Student: What surface of the target does this binder cover?

Tutor: A mostly helical face of a STAS domain-containing protein from Streptomyces, with nonpolar and polar side chains side by side. All structures and outcomes here are computed predictions, with no experimental check.

Student: The target sequence is: MTVDPHHPSRSAPVTIAEADERHAVLAFAGDLDAPALGVLEELLLDPRLRRPGAWTLDMGDLTHIDLACAYALLRAVTRAPEPAVLTVRGARPAVHRTLRHAGLDTVATFVA

The starting minibinder, 63 residues long, is: NAAEEEEEAEEDDAYVEQLLAGTSKEALRDILEFLKEFIKNNPGVSPRFRRGYRKLYRRVRRQ

Computed backbone of the complex, before any changes:
């Protein structure tokens, strides 16, 4: 109902919110910068991401991403087997700009 | 459009400086190796993307 003492996104700027054989949703929140790089790279190796052919990167709560993390994201999504469909949802203008600079627009569709 | 190109070059320089300041030499080498393969596998990437890669490559090699 009201209180969620498990607001776990406090310590996890990226999580796998959903994953099944067809779809994965990655939820991003807060800042993805140098301290988060190792956590991001480990998450992107999770076996649950190897099966789905469609990924949604939900960035509605993401306030900042630095370029090293954006490249780590590009590397993960272009690693075989790569998703046939990649969607970035809700990226704020500054985040979108960094992701575009990193080349993510080559492989992803950006939606509101 | 010389004004747009200058603005892009300034943005690209700022991104390279950010990356060099905050990223270990090992991670920078890994990024460059990945980008080299990415460009090889995606020949349609923009000219700006290729210029950004070359800019980063030159800066990392000078370190």
């Amino acid at each position: 109902m009201t209180v969620d003492p498990h607001h776990p996104s406090r310590s996890a700027p990226v999580t796998i919110a959903e994953a099944d054989e067809r779809h994965a949703v990655l939820a991003f929140a807060g800042d993805l910068d140098a301290p988060a790089l190792g956590v991001l790279e480990e998450l992107l190796l999770d076996p649950r991401l190897r099966r789905p052919g469609a990924w949604t990167l939900d960035m509605g709560d993401l306030t900042h991403i630095d370029l090293a993390c954006a490249y780590a994201l590009l590397r993960a999504v272009t690693r075989a087997p790569e998703p046939a469909v990649l969607t970035v949802r809700g990226a704020r203008p500054a985040v979108h700009r960094t992701l575009r600079h990193a080349g993510l627009d080559t492989v992803a569709t950006f939606v509101a | 459009n010389a004004a747009e190109e200058e603005e892009e070059a300034e943005e690209d320089d700022a991104y390279v400086e950010q990356l060099l300041a905050g990223t270990s030499k090992e991670a920078l080498r890994d990024i460059l190796e990945f980008l080299k393969e990415f460009i090889k596998n995606n020949p349609g990437v923009s000219p700006r993307f290729r210029r950004g890669y070359r800019k980063l490559y030159r800066r990392v090699r000078r370190q």

What does Leu35Gly do to the binder?

Tutor: Leu35, in helix 2, rests against the target's Tyr71. The mutation is predicted to be very damaging, and no reliable bound arrangement emerges. Glycine removes the side chain that meets the ring and probably loosens the helix too. The starting design remains our baseline.

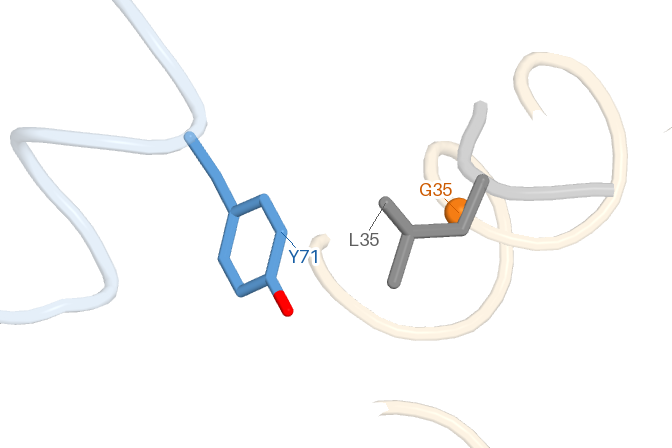
Leu35Gly beside target Tyr71, with the old side chain in gray, the new residue in orange and the target in blue. These views use one predicted model apiece and draw its polar contacts as dashes; the description keeps to bonds found in a majority of the models.

Student: What about Asp12Ile + Asp30Glu?

Tutor: Asp12, in helix 1, lies against the target's His101 and hydrogen-bonds to it, while Asp30, in helix 2, has no consistent target contact. This design is predicted to bind better and becomes the baseline. Ile12 touches His101 without the hydrogen bond, and binder Arg48 now bonds to that histidine. Binder Asn42 reaches target Thr106, while binder Ile31 leaves target Ala68. A nonpolar neighbor may suit the histidine ring, but neither mutation can be credited alone.

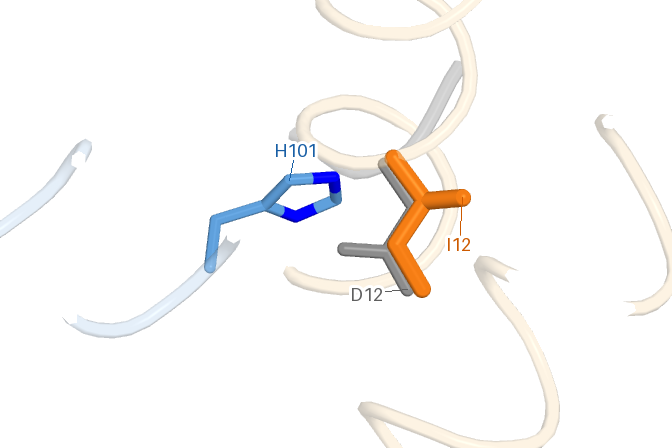
Asp12Ile beside target His101.

Student: How does Phe38Tyr fare?

Tutor: Phe38, in helix 2, contacts the target's Leu74, Thr78, Thr106 and Val107. Tyrosine scores above it and is carried forward. It keeps Leu74 and Thr78 but gives up the others. Binder Ile31 regains Ala68, binder Phe49 meets Leu74, and the Asn42 contact disappears. Binder Glu30 also nears the like-charged target Glu41. The hydroxyl may favor a slightly different seating, though the contacts don't clearly explain the gain.

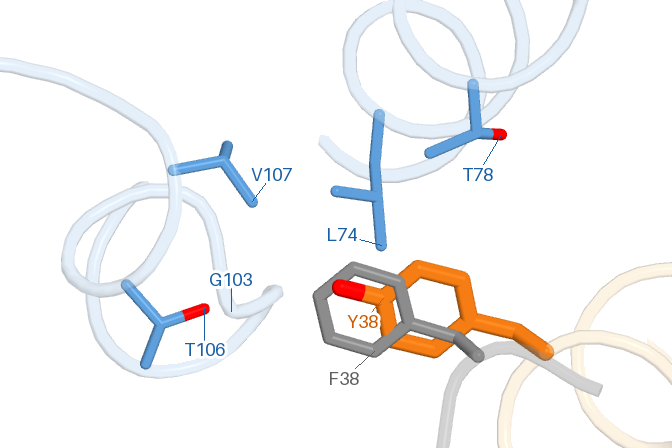
Phe38Tyr among target Leu74, Thr78, Thr106 and Val107.

Student: And Tyr15Thr?

Tutor: Tyr15 extends from helix 1 to the target's Arg97, Thr98 and His101. With threonine, the design is predicted to bind worse, so the baseline stands. Thr15 touches only target Leu67 and is probably too short to reach the polar patch.

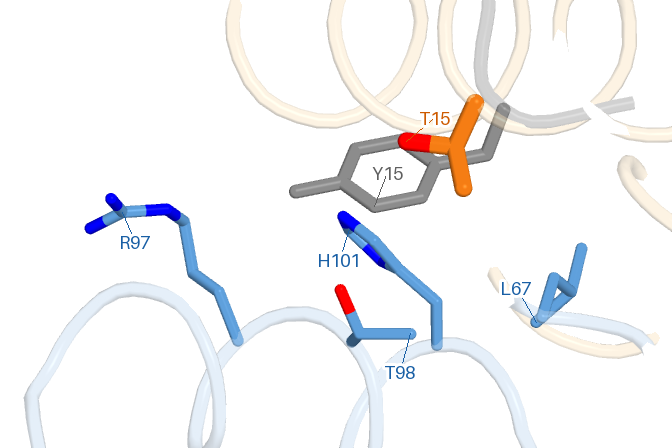
Tyr15Thr with target Leu67, Arg97, Thr98 and His101.

Student: What happens with Glu11His + Tyr38Leu?

Tutor: Glu11, in helix 1, forms a salt bridge with target Arg97 and a hydrogen bond with His101, and Tyr38 covers target Leu74 and Thr78. The pair brings a large predicted loss and is dropped. The binder can't be placed with confidence. Losing the negative charge, the aromatic ring or both could be responsible.

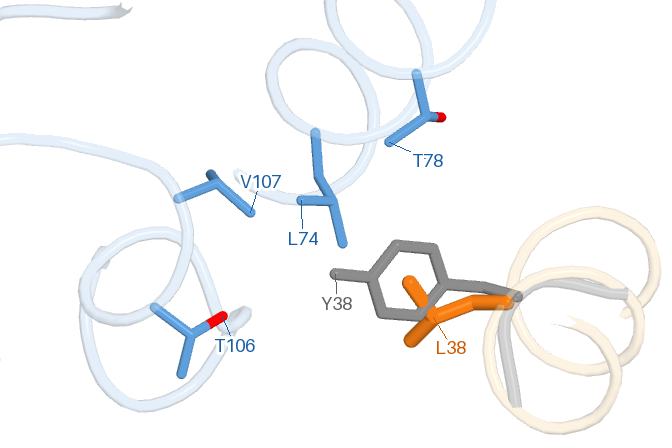
Tyr38Leu, overlaid on the baseline pose, near target Leu74 and Thr78.

Student: Leu35Ile swaps one isomer for another. Does that matter?

Tutor: Leu35 still leans on target Tyr71 in the baseline. Isoleucine scores far below it, leaving the binding position uncertain, so leucine stays. Branching next to the backbone probably changes the fit against the ring, and it suits a helix less well.

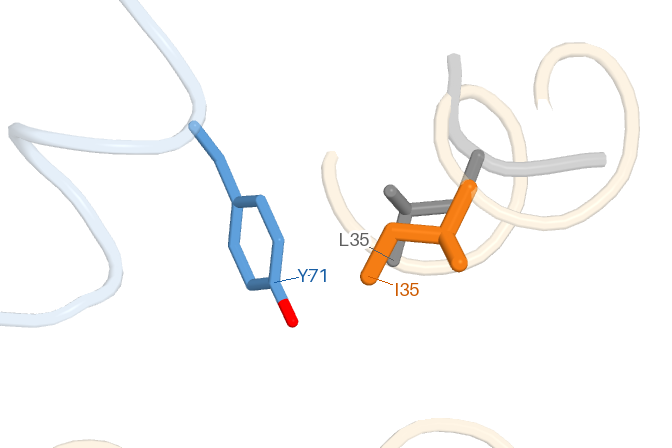
Leu35Ile beside target Tyr71.

Student: What does Ile31Trp do?

Tutor: Ile31, in helix 2, sits against the target's Ala68 and Tyr71. Tryptophan badly underperforms in silico and isn't kept. There is no dependable complex to inspect, but its double ring is plausibly too bulky where the helices meet.

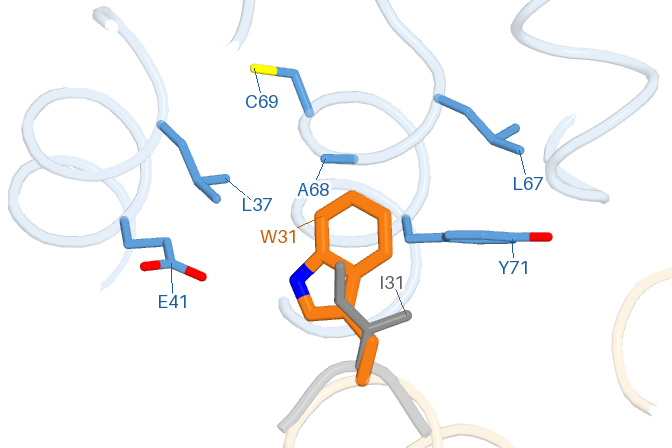
Ile31Trp, overlaid on the baseline pose, near target Leu37, Leu67, Ala68 and Tyr71.

Student: How about Ile12Thr + Gly22Val?

Tutor: Both are in helix 1, where Ile12 contacts target His101 and Gly22 grazes target Ala34. The design is predicted to bind far worse and is set aside, with no trustworthy placement. Threonine offers less nonpolar surface, and valine may crowd a spot that glycine fits, but their effects can't be separated.

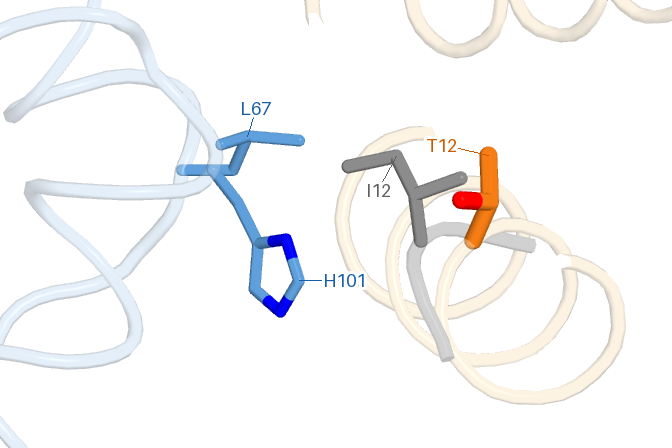
Ile12Thr, overlaid on the baseline pose, with target Leu67 and His101.

Student: And Val16Ala?

Tutor: Val16, in helix 1, only brushes the target's Leu67. Even so, the predicted loss is large, and valine stays. Ala16 makes no lasting target contact. So faint a contact hardly explains the result; perhaps valine also supports the binder's own fold.

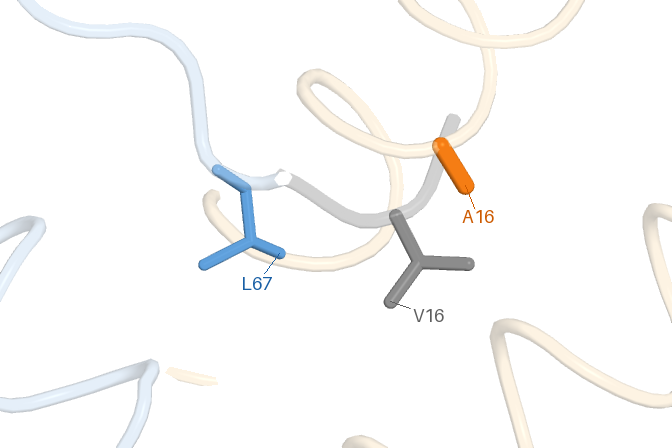
Val16Ala near target Leu67.

Student: What comes of Phe34Met?

Tutor: Phe34, in helix 2, lies across the target's Leu74 and Arg75. Methionine is predicted to be severely damaging and is discarded. No clear binding mode remains. A flexible chain probably can't replace the flat, rigid surface that a ring offers these residues.

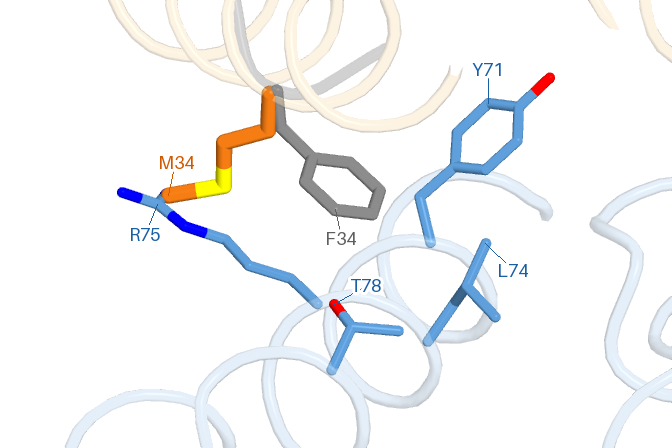
Phe34Met, overlaid on the baseline pose, with target Tyr71, Leu74, Arg75 and Thr78.

Student: What is the effect of Glu11Arg?

Tutor: Glu11 pairs with target Arg97 and bonds to His101. The arginine design scores far below the baseline, which holds. Arg11 touches both residues, but the salt bridge and hydrogen bond are gone. New contacts from binder Glu8 to His101 and binder Arg48 to target Arg100 don't compensate. A positive charge probably suits this arginine-bearing patch much less than an acid does.

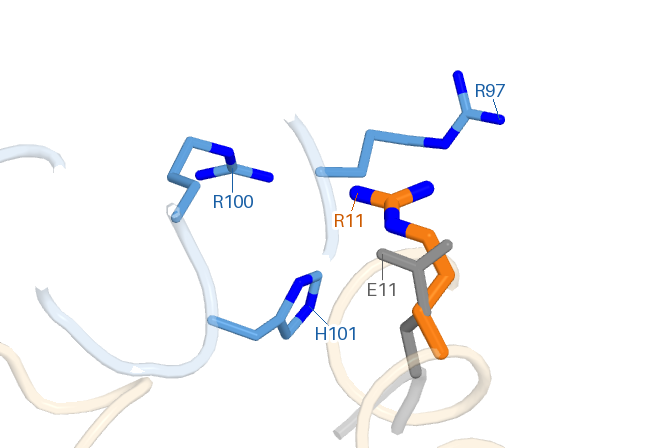
Glu11Arg with target Arg97, Arg100 and His101.

Student: And Glu11Ala + Tyr38Phe?

Tutor: These replace the acid facing target Arg97 and His101 and the tyrosine on target Leu74 and Thr78. Binding is predicted to be much worse, so neither is kept. Ala11 only skims His101, while Phe38 retains Leu74 and Thr78 and adds target Thr106. Both may contribute, since one removes a salt bridge and the other undoes an earlier gain.

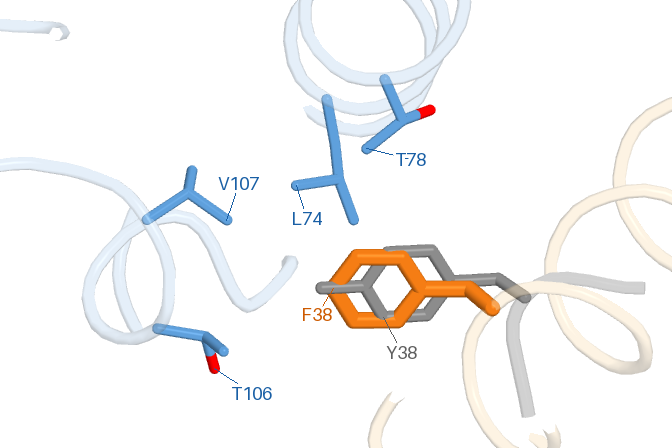
Tyr38Phe among target Leu74, Thr78, Thr106 and Val107.

Student: How does Leu35Phe compare?

Tutor: Leu35's partner is again target Tyr71. Phenylalanine gives a steep predicted loss and no reliable complex, so the baseline is unchanged. With glycine and isoleucine also disfavored, this position seems to need leucine's particular size and shape.

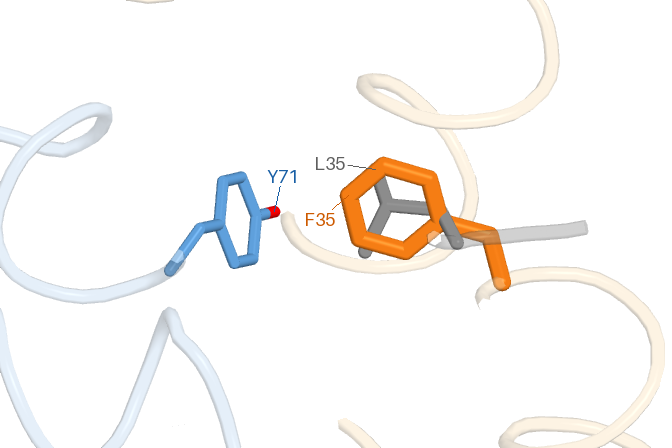
Leu35Phe beside target Tyr71.

Student: What about Leu35Glu + Tyr38Gln?

Tutor: Leu35 covers target Tyr71, and Tyr38 covers target Leu74 and Thr78. The design greatly underperforms in silico and is dropped, its position on the target unresolved. Polar side chains probably match this largely nonpolar stretch poorly, though either mutation could dominate.

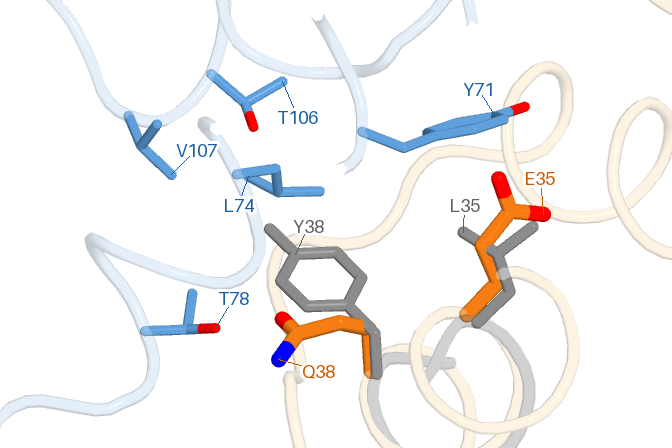
Leu35Glu + Tyr38Gln, overlaid on the baseline pose, with target Tyr71, Leu74 and Thr78.

Student: What does Val16Leu change?

Tutor: Val16 is in light contact with target Leu67. Leucine scores below it and isn't adopted. Leu16 touches Leu67 just as lightly, and binder Arg48 gains a contact with target Arg100. These contacts don't explain the loss, but a smaller and a larger side chain both trail valine, suggesting a size preference.

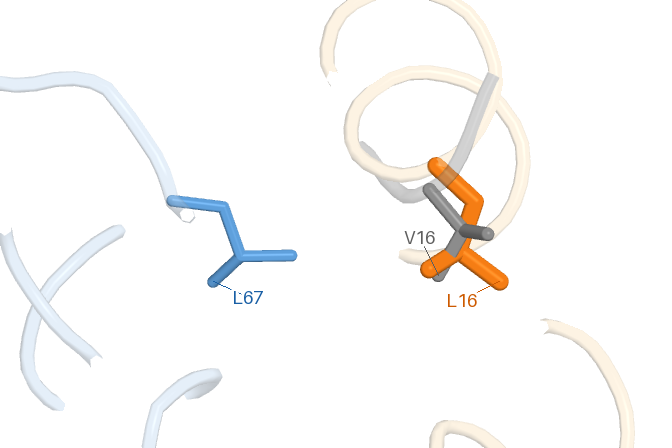
Val16Leu near target Leu67.

Student: And Tyr15Glu?

Tutor: Tyr15 rests on the target's Arg97, Thr98 and His101. Glutamate is predicted to be advantageous, and this design becomes the baseline. Glu15 lies against target Leu67 and Thr98 and hydrogen-bonds to Thr98 and His101. Binder Glu8 also gains packing and a hydrogen bond with His101. Glutamate apparently has the reach that threonine lacks, with a carboxylate suited to this polar, positively charged patch.

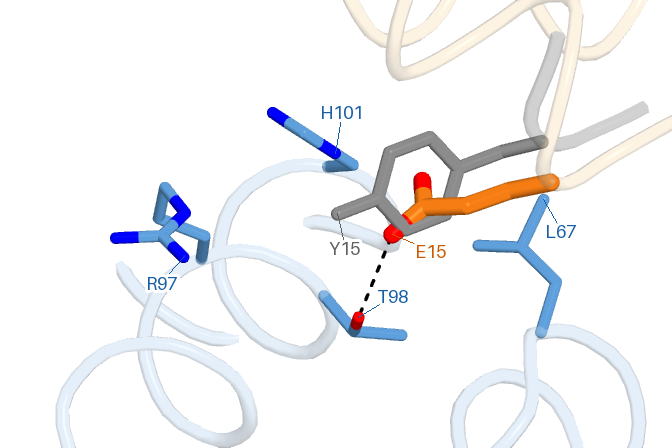
Tyr15Glu with target Leu67, Arg97, Thr98 and His101.

Student: Which design is best overall?

Tutor: The one carrying Asp12Ile + Tyr15Glu + Asp30Glu + Phe38Tyr. It is predicted to bind far better than the start, with a confidently modelled interface. Its sequence is: NAAEEEEEAEEIDAEVEQLLAGTSKEALREILEFLKEYIKNNPGVSPRFRRGYRKLYRRVRRQ

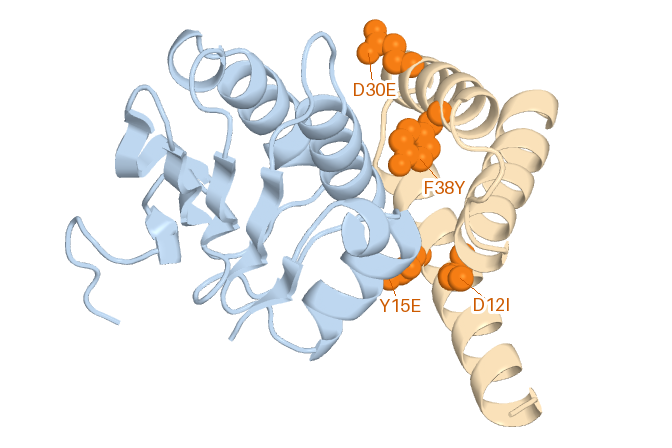
The whole final complex, with the target in pale blue, the binder in pale orange and side chains that differ from the start as orange spheres.

Student: So what does this target want from a binder?

Tutor: The predictions favor closely fitted nonpolar and aromatic side chains on binder helix 2: Ile31 on target Ala68 and Tyr71, Phe34 on Leu74 and Arg75, Leu35 on Tyr71, and Tyr38 on Leu74 and Thr78. Binder Leu19 and Phe49 extend that surface, though no mutation tests them.

On helix 1, they favor acids facing the target's patch from Arg97 to His101. Binder Glu15 supplies hydrogen bonds, Glu8 forms a salt bridge with target Arg100, and Ile12 sits against the histidine. Binder Glu11 is not among the final contacts, but every design replacing it scores far lower. Valine is preferred at binder position 16 despite its marginal contact.

The predictions argue against reshaping Leu35, putting a bulky ring at 31, removing the rings at 34 or 38, shortening 15 to threonine, or placing a positive charge at 11.